The target is a polyketide cyclase/dehydrase and lipid transport protein from Solimonas, possibly one domain of a longer chain. The binder is a 63-residue minibinder of three helices.

Target sequence: MSAAAEAQALRFEHLVQINDPADVRIEALSREQLWRGLWLRAQAPKLFIPWLDEALIENLENGQLRRSLRFGSYEVRDIVHFEGDEAVRYEVQDSESGNRFELVMRIEEPAPQRLFVRFSYEAQSQDHRADNPLGDMVRSAYRHADEDTVFRIRQLAASGVLDAH

Starting binder sequence: SREQTEEILREYEELLRLARDPGSSEEEIKAQVERTAKKLMEVGYPDRIVEALKVVAQIVRRQ

Predicted structure:
């Protein structure tokens, strides 16, 4: 049984703006397109993650996904939970370390045509130092990955892949 | 330790240098991602970090 790991949990959030009607440089996405993009990231990760060698994805009867993603010599396993058409939650099972990692991508629409995705991270960390420079580096890498996810969703939308068939 | 931290930061900077250099092969960049990720995992970061590092390298390479 897992002991509570709250003593050294990494928690942070990153809010990425999708639509801003005051910014004409941004081509708007519909909420439906955004949701399909987030859903597709879970179902077809090779469209989003570079150098992903193999993705084995099992659709479970409860609507969750069990995934095994191979990156060269590493294999990452996770369970994906869909919360309606609002959020995708990735729960990573790290069998070697026992450490847990969770990422939630949640659509937020606080006003008409104002869309955001909130990326929420929770993971255990072994770094005890107050300056935590490795943590800063890792958070920066995650932020770039979040922005790239949105970038790829925009590309898929522009190509018509996210439109209903 | 401080020495491990400095070593990992140097590996990450090397990853960025390789990704920026148009003469670098994809295989060189992938190998550096794996080296950097391995060291991060040895100090307790989850293996999911390999995914983020591959994305960062691709962003930098395409600029």
């Amino acid at each position: 049984m897992s002991a509570a790991a709250e003593a050294q949990a990494l928690r942070f959030e990153h809010l990425v703006q999708i639509n801003d009607p005051a910014d004409v440089r941004i081509e708007a996405l519909s909420r439906e397109q955004l949701w399909r993009g987030l859903w597709l990231r879970a179902q077809a990760p090779k469209l989003f993650i570079p150098w992903l060698d193999e993705a084995l994805i099992e659709n479970l009867e409860n609507g969750q996904l069990r995934r095994s993603l191979r990156f060269g010599s590493y294999e990452v396993r996770d369970i994906v939970h869909f919360e309606g058409d609002e959020a995708v939650r990735y729960e990573v099972q790290d069998s070697e370390s026992g450490n847990r990692f969770e990422l939630v991508m949640r659509i937020e629409e606080p006003a008409p045509q104002r869309l955001f995705v909130r990326f929420s991270y929770e993971a255990q960390s072994q770094d005890h130092r107050a300056d935590n420079p490795l943590g800063d580096m890792v958070r920066s890498a995650y932020r770039h990955a979040d922005e790239d996810t949105v970038f790829r969703i925009r590309q898929l939308a522009a190509s018509g892949v996210l439109d209903a068939h | 330790s401080r020495e491990q931290t400095e070593e990992i930061l140097r590996e990450y900077e090397e990853l960025l240098r390789l990704a920026r250099d148009p003469g670098s092969s994809e295989e060189e960049i992938k190998a550096q991602v794996e080296r950097t990720a391995k060291k991060l995992m040895e100090v307790g970061y989850p293996d999911r970090i390999v995914e983020a590092l591959k994305v960062v390298a691709q962003i930098v390479r395409r600029q």

Every structure here, and every statement about how well a variant binds, comes from computation; nothing has been measured.

In the starting model, the binder's helix 1 places T5, I8, L9 and Y12 along the target's P133, L134 and M137. Helix 2 runs past the target's W51 and Y74, where E34 also hydrogen-bonds to the target's S73. Helix 3 lies across the middle of the site: V50 meets target F71, I49 meets V138 and Y142, E51 pairs with R41, and A57 rests against W51. Y45, in the loop before helix 3, hydrogen-bonds to the backbone of target G135. The surface is thus largely greasy and aromatic, with charged groups scattered through it.

The first step makes Y12F/E51Y. In helix 1, Y12 touches target M137; in helix 3, E51 forms a salt bridge with target R41 and contacts I49 and F71. The pair appears detrimental to predicted binding, and the parent sequence stays as it was. F12 still meets M137, and Y51 still meets I49 and F71, but the salt bridge is gone. Losing that charge pairing while adding a bulky ring may be the cost, though the two substitutions are not separated.

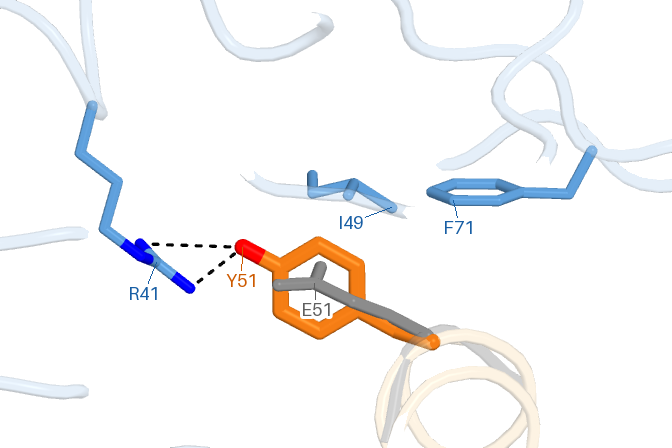
Close-up of E51Y, with the old side chain gray, the new one orange, and target residues R41, I49 and F71 blue. Throughout, dashed lines are the polar contacts of just the one model drawn; a bond that most other predictions lack is treated as absent in the text.

Next comes L9V/A57V. L9 touches target P133, L134 and M137 from helix 1, while A57 sits against W51 from helix 3. It is a pair whose modelled consequences are plain: binding worsens, and the substitutions are dropped. V9 keeps only marginal contact with P133 and L134, V57 loses W51, and the binder shifts on the surface. Valine is shorter than leucine and bulkier than alanine, so one site may be underfilled and the other crowded.

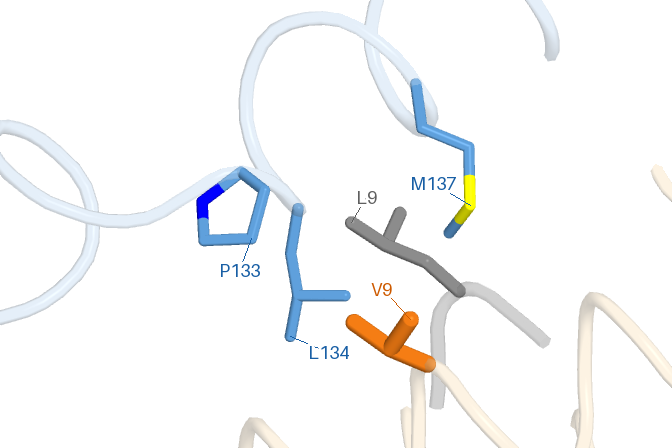
Close-up of L9V beside target residues P133, L134 and M137.

The following step is a single substitution, V50I. V50 lies in helix 3 against target F71. The V50I variant of the binder gains affinity in the prediction, and it becomes the parent sequence. I50 keeps F71 and adds Y74. The likely reason is simple: a slightly larger aliphatic side chain covers more of this aromatic patch.

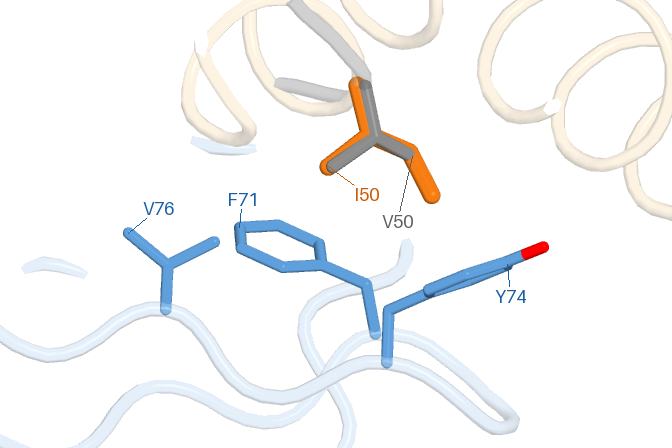
Close-up of V50I with target residues F71, Y74 and V76.

E26D/D47V is tried on that background. E26, in helix 2, hydrogen-bonds to target W51 and rests against it; D47, at the start of helix 3, lies only loosely near E75, V76, S95 and S97. Swapping in both is expected to leave the binder about as good as before, so neither is carried forward. D26 keeps its contact with W51 but not the hydrogen bond, and V47 settles on V76. These modest exchanges may simply offset each other.

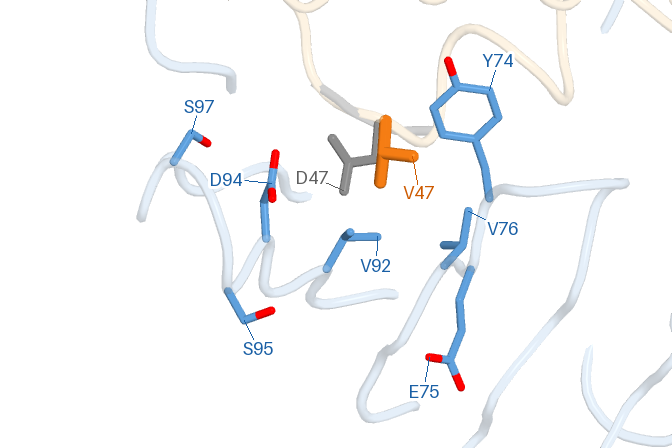
Close-up of D47V near target residues including E75, V76, D94 and S95.

E34F/E51K alters two acids. E34 hydrogen-bonds to target S73 and touches Y74; E51 holds its salt bridge with R41. The pair appears strongly detrimental to predicted binding, and the parent sequence is kept. F34 turns to W51 and F71, while K51 comes near R41 and R152, despite hydrogen bonds to T149 and the backbone of F48. The binder also shifts. Placing a positive charge beside two arginines is a probable contributor, but E34F may share the blame.

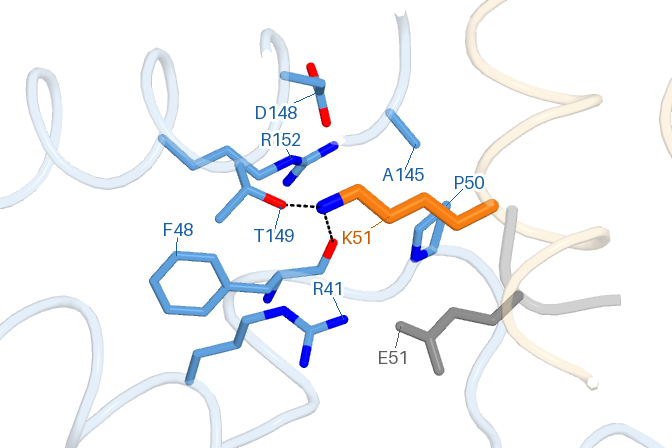
Close-up of E51K with target residues including R41, F48, T149 and R152.

The next step, E34Q/M41F, stays in helix 2. E34 has the same S73 and Y74 contacts, and M41 also touches Y74. It is a pair whose computed consequences are unfavorable: binding worsens, and the substitutions are not kept. Q34 hovers near F71, G72 and S73 without a firm contact, whereas F41 still meets Y74. Elsewhere, binder R48 loses its salt bridge with target D78. Losing the acid's hold on S73 may matter, though M41F is not ruled out.

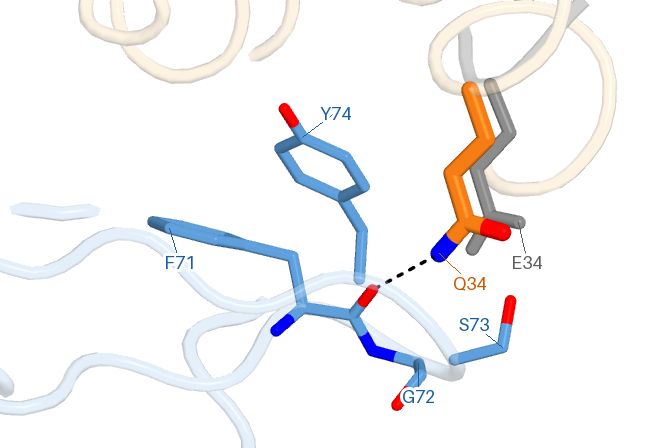
Close-up of E34Q with target residues F71, G72, S73 and Y74.

T5S/D47P follows. T5 touches target P133 and L134 from helix 1, and D47 remains loosely placed near E75, V76, S95 and S97. The T5S/D47P variant of the binder loses affinity in the prediction, leaving the parent sequence unchanged. S5 retains only L134. P47 gains V76, V92 and F101, yet E34 loses both S73 and Y74. That indirect loss could outweigh the new contacts, but the pair does not show which substitution causes it.

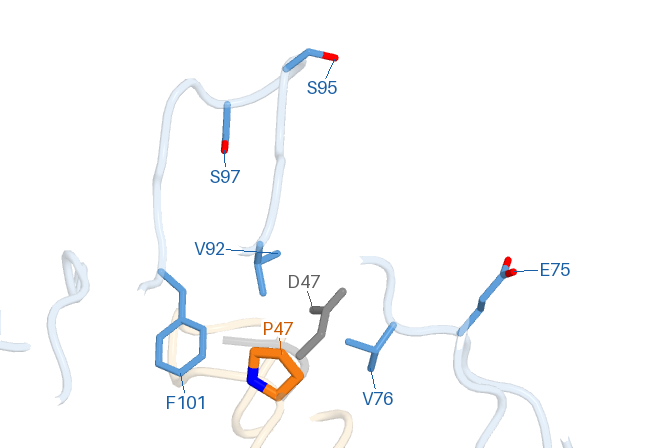
Close-up of D47P with target residues including V76, V92 and F101.

E34H/E42L returns to helix 2. E34 still bonds to target S73 and touches Y74; E42 has no steady target contact. Swapping in both is predicted to leave a weaker binder of the target, so the parent sequence stands. H34 keeps Y74 but not the hydrogen bond to S73, and L42 remains without a contact. The lost polar contact at position 34 is the more visible change at the interface, although E42L could act in ways the contacts do not show.

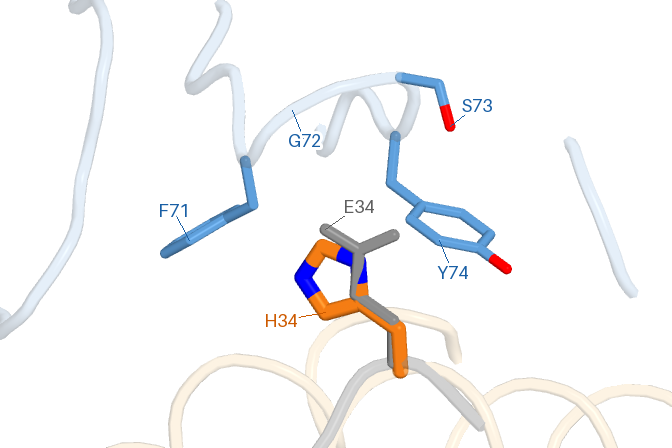
Close-up of E34H with target residues F71, G72, S73 and Y74.

L9I/E26D revisits two positions. L9 touches target P133, L134 and M137, and E26 bonds to W51. The pair appears inconsequential for predicted binding and is not carried forward. I9 keeps only P133, while D26 retains both its hydrogen bond and its contact with W51. Isoleucine has as many carbons as leucine, so it may preserve enough greasy bulk where the smaller valine does not.

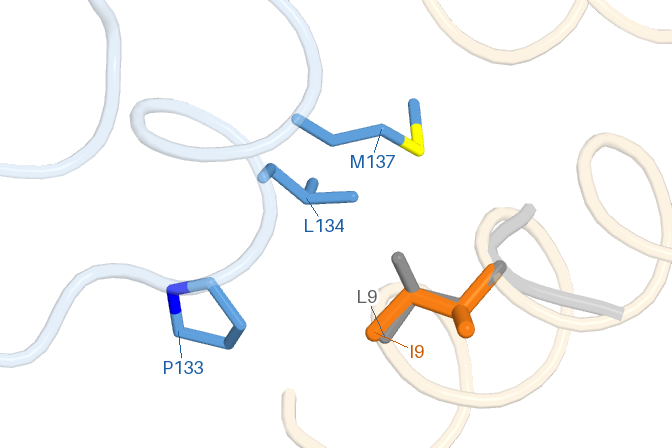
Close-up of L9I with target residues P133, L134 and M137.

E26D then appears with Q58G. E26 makes its usual contacts with W51; Q58, toward the end of helix 3, touches target P50 and hydrogen-bonds to R152. It is E26D/Q58G whose modelled consequences are reported here: binding improves, and both substitutions enter the parent sequence. D26 keeps W51, while G58 gives up nearly everything Q58 had. In exchange, K30 forms a salt bridge with D53, and E34 and K54 hydrogen-bond to the backbones of S73 and W51. These gains may compensate for the loss, but the contacts do not settle which substitution helps.

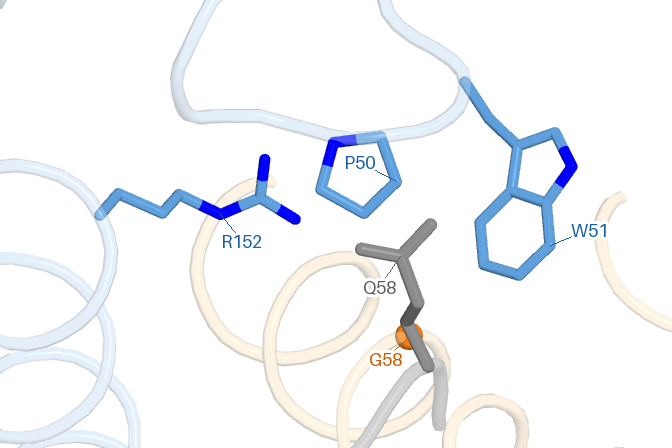
Close-up of Q58G with target residues P50, W51 and R152.

D26S/V55I starts from that new parent. D26 bonds to target W51, and V55 touches I49, A145 and D148 from helix 3. The D26S/V55I variant is predicted to keep its affinity, without displacing the parent sequence. S26 and I55 reproduce the contacts of the residues they replace. That fits the flat result: a small polar group still serves beside W51, and one extra carbon at position 55 reaches nothing new.

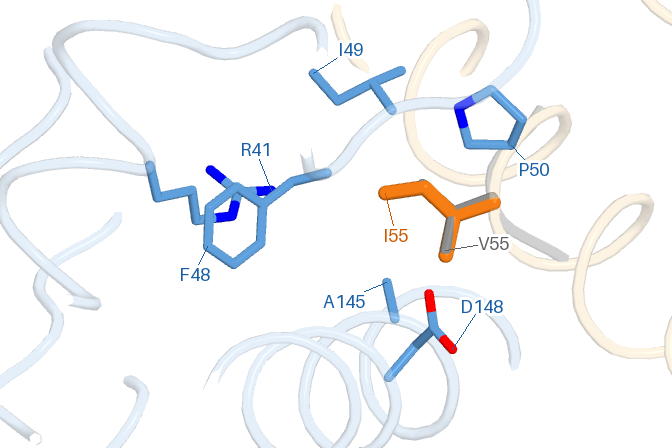
Close-up of V55I with target residues including I49, A145 and D148.

Y12F/E51I tests both positions of the first step again. Y12 touches target M137, and E51 pairs with R41 while contacting I49 and F71. Swapping in both should leave an equally good binder of the target, by the prediction, and the parent sequence is retained. F12 still meets M137; I51 keeps I49 and F71 without the salt bridge. Greasy contact may make up for the lost charge pairing here, so that loss alone need not explain the result with E51Y.

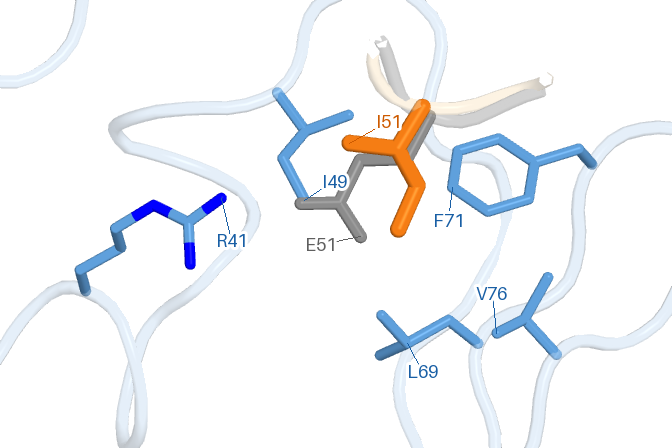
Close-up of E51I with target residues including R41, I49 and F71.

R48F/K54A changes two positive residues in helix 3. R48 has a salt bridge with target D78 and contacts Y90, V92 and F101, but also lies near R41 and R67. K54 touches W51 and F71 and hydrogen-bonds to the W51 backbone. The pair appears beneficial to predicted binding, and both substitutions are carried forward. F48 meets F101, L103, Y121 and Y142; A54 keeps F71, and K30 takes up the bond to the W51 backbone. Replacing a charge near two arginines with an aromatic ring among greasy neighbors is a plausible reason, though K54A may contribute.

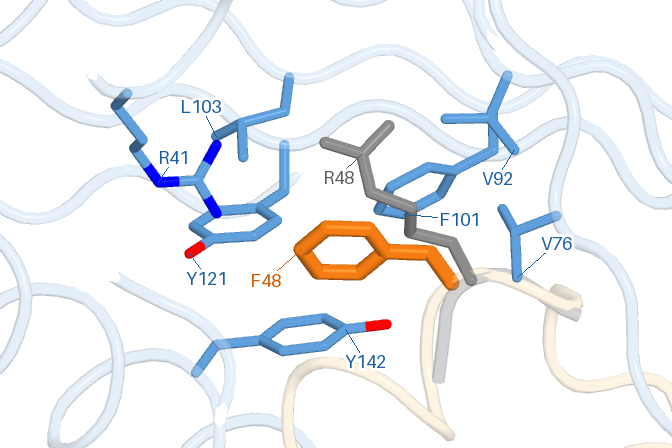
Close-up of R48F with target residues including F101, L103, Y121 and Y142.

F48Y/A57K probes the result. F48 has its four contacts, and A57 lies against target W51. It is a pair whose expected consequences are unfavorable: binding worsens, and the parent sequence remains. Y48 keeps F101 and L103 but loses Y121 and Y142, while K57 has no steady contact. Adding polarity at one site and a long charged chain at the other may both hurt; the pair cannot divide the cost.

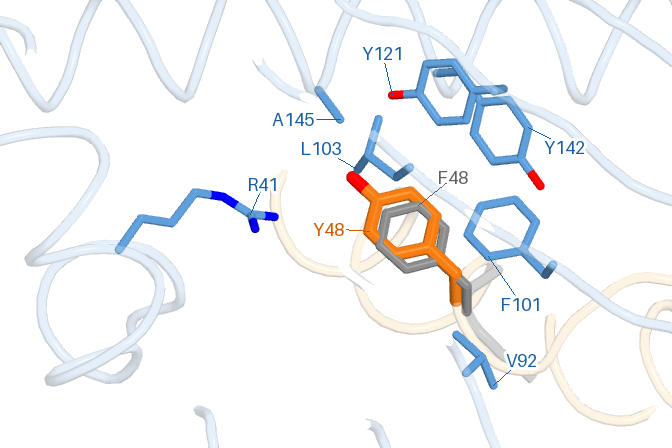
Close-up of F48Y with target residues including F101, L103, Y121 and Y142.

P46V/I49A moves to the loop and the start of helix 3. P46 touches target F101; I49 touches V138 and Y142. The P46V/I49A variant of the binder loses affinity in the prediction and is set aside. V46 keeps F101 and adds N99, but A49 barely reaches Y142 and misses V138. The smaller side chain at position 49 probably leaves greasy surface uncovered.

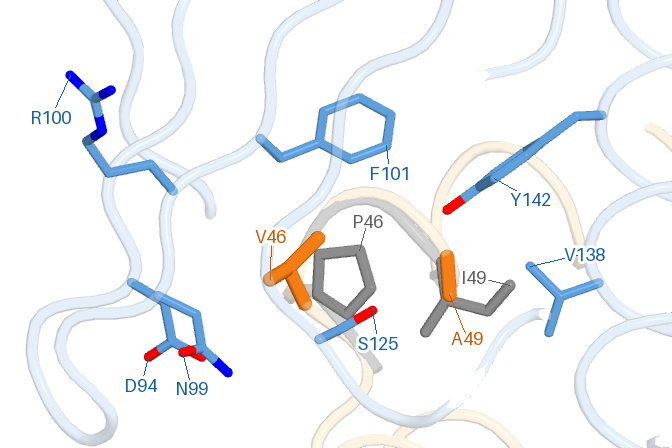
Close-up of P46V and I49A with target residues including N99, F101, V138 and Y142.

P46A is tested alone. P46 again touches target F101. Swapping in P46A is predicted to leave an equally good binder of the target, and the parent sequence is unchanged. A46 still meets F101, which suggests that a small nonpolar residue suffices here.

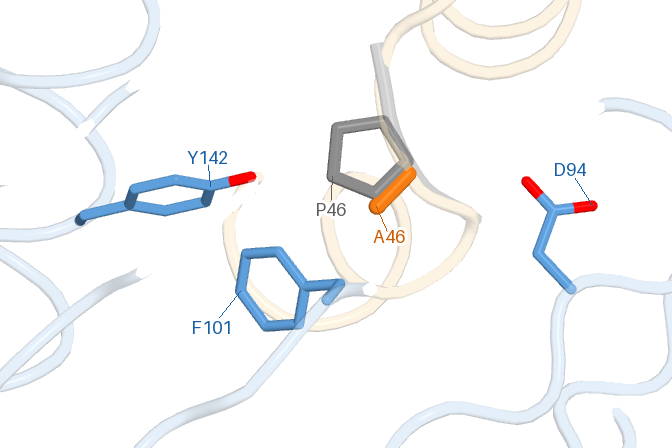
Close-up of P46A with target residues D94, F101 and Y142.

M41H is another single substitution. M41 touches target Y74 from helix 2. It appears inconsequential for predicted binding and is not adopted. H41 leaves Y74 for a hydrogen bond and contact with D94, while A37 moves onto Y74. One set of contacts seems to stand in for the other.

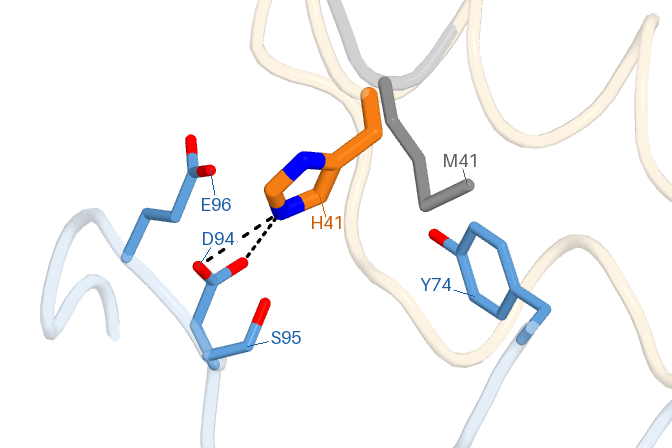
Close-up of M41H with target residues Y74, D94, S95 and E96.

D47E lengthens an acid. D47 now touches target V76 and D94, with hydrogen bonds to D94 and S95 despite the like charge of D94. It is D47E whose modelled consequences are reported here: binding holds, and the parent sequence stays. E47 loses V76 but keeps its bonds to D94 and S95. The unchanged charge and polar contacts fit this result.

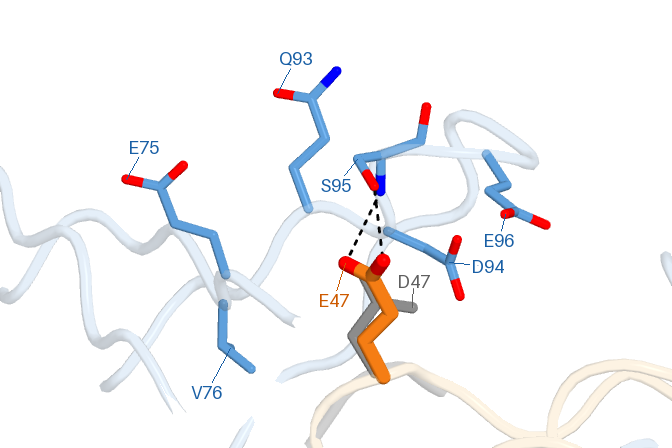
Close-up of D47E with target residues including V76, D94 and S95.

K30L/K38E changes two helix 2 lysines. K30 touches target W51 and F71, bonds to the W51 backbone and pairs with D53; K38 touches Y74. The K30L/K38E variant is predicted to keep its affinity, and neither substitution is carried forward. L30 retains W51 and F71 and adds G72, but loses both polar links; E38 has no steady contact. Greasy contact at position 30 may offset those losses.

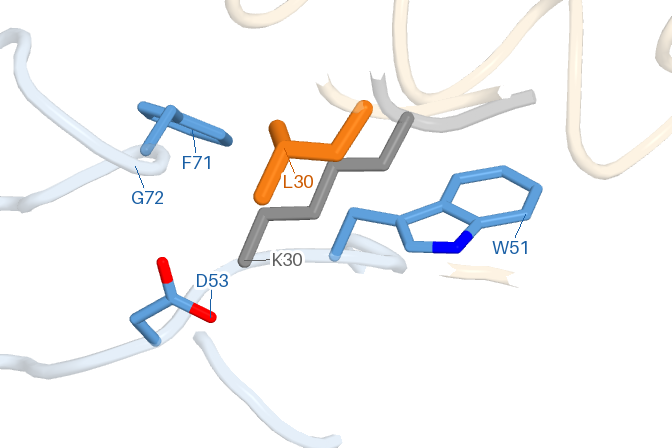
Close-up of K30L with target residues W51, D53, F71 and G72.

The overall best design carries E26D, R48F, V50I, K54A and Q58G, and is predicted to bind far better than the starting design.

Final binder sequence: SREQTEEILREYEELLRLARDPGSSDEEIKAQVERTAKKLMEVGYPDFIIEALAVVAGIVRRQ

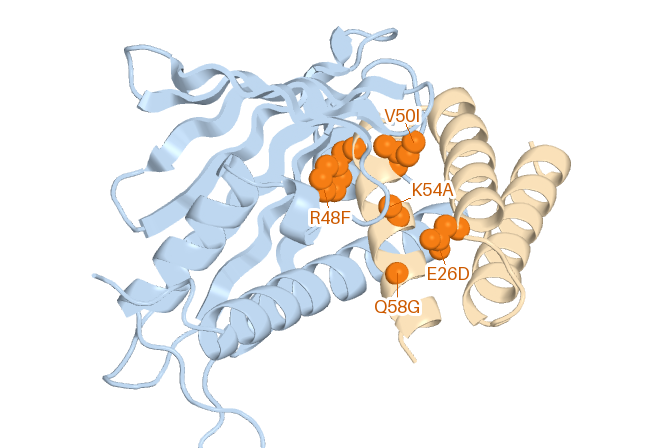
The whole final complex, with the target pale blue, the binder pale orange, and the side chains that differ from the start shown as orange spheres.

What this target wants, as far as the predictions show, is a greasy helix 3 supported by a few well-placed polar contacts. I50 has the clearest support, because V50I improves the design on its own beside F71 and Y74. An aromatic residue at 48 is favored among F101, L103, Y121 and Y142, although it arrives with K54A. Position 49 appears to need more bulk than alanine, and position 9 a leucine or isoleucine rather than valine. Position 57 seems best kept small against W51, since both valine and lysine accompany losses.

At 34, glutamate is favored for its link to S73: phenylalanine, glutamine and histidine all come with weaker predicted binding, each alongside another substitution. At 51, lysine is the choice to avoid near R41 and R152; isoleucine is tolerated, while tyrosine is doubtful. Position 26 accepts small polar residues beside W51, and glycine at 58 is acceptable alongside D26. Positions 30, 41, 46 and 47 leave some freedom, but proline at 47 is a risk, having been tried only with T5S. Where substitutions came together, these preferences are best retested one at a time.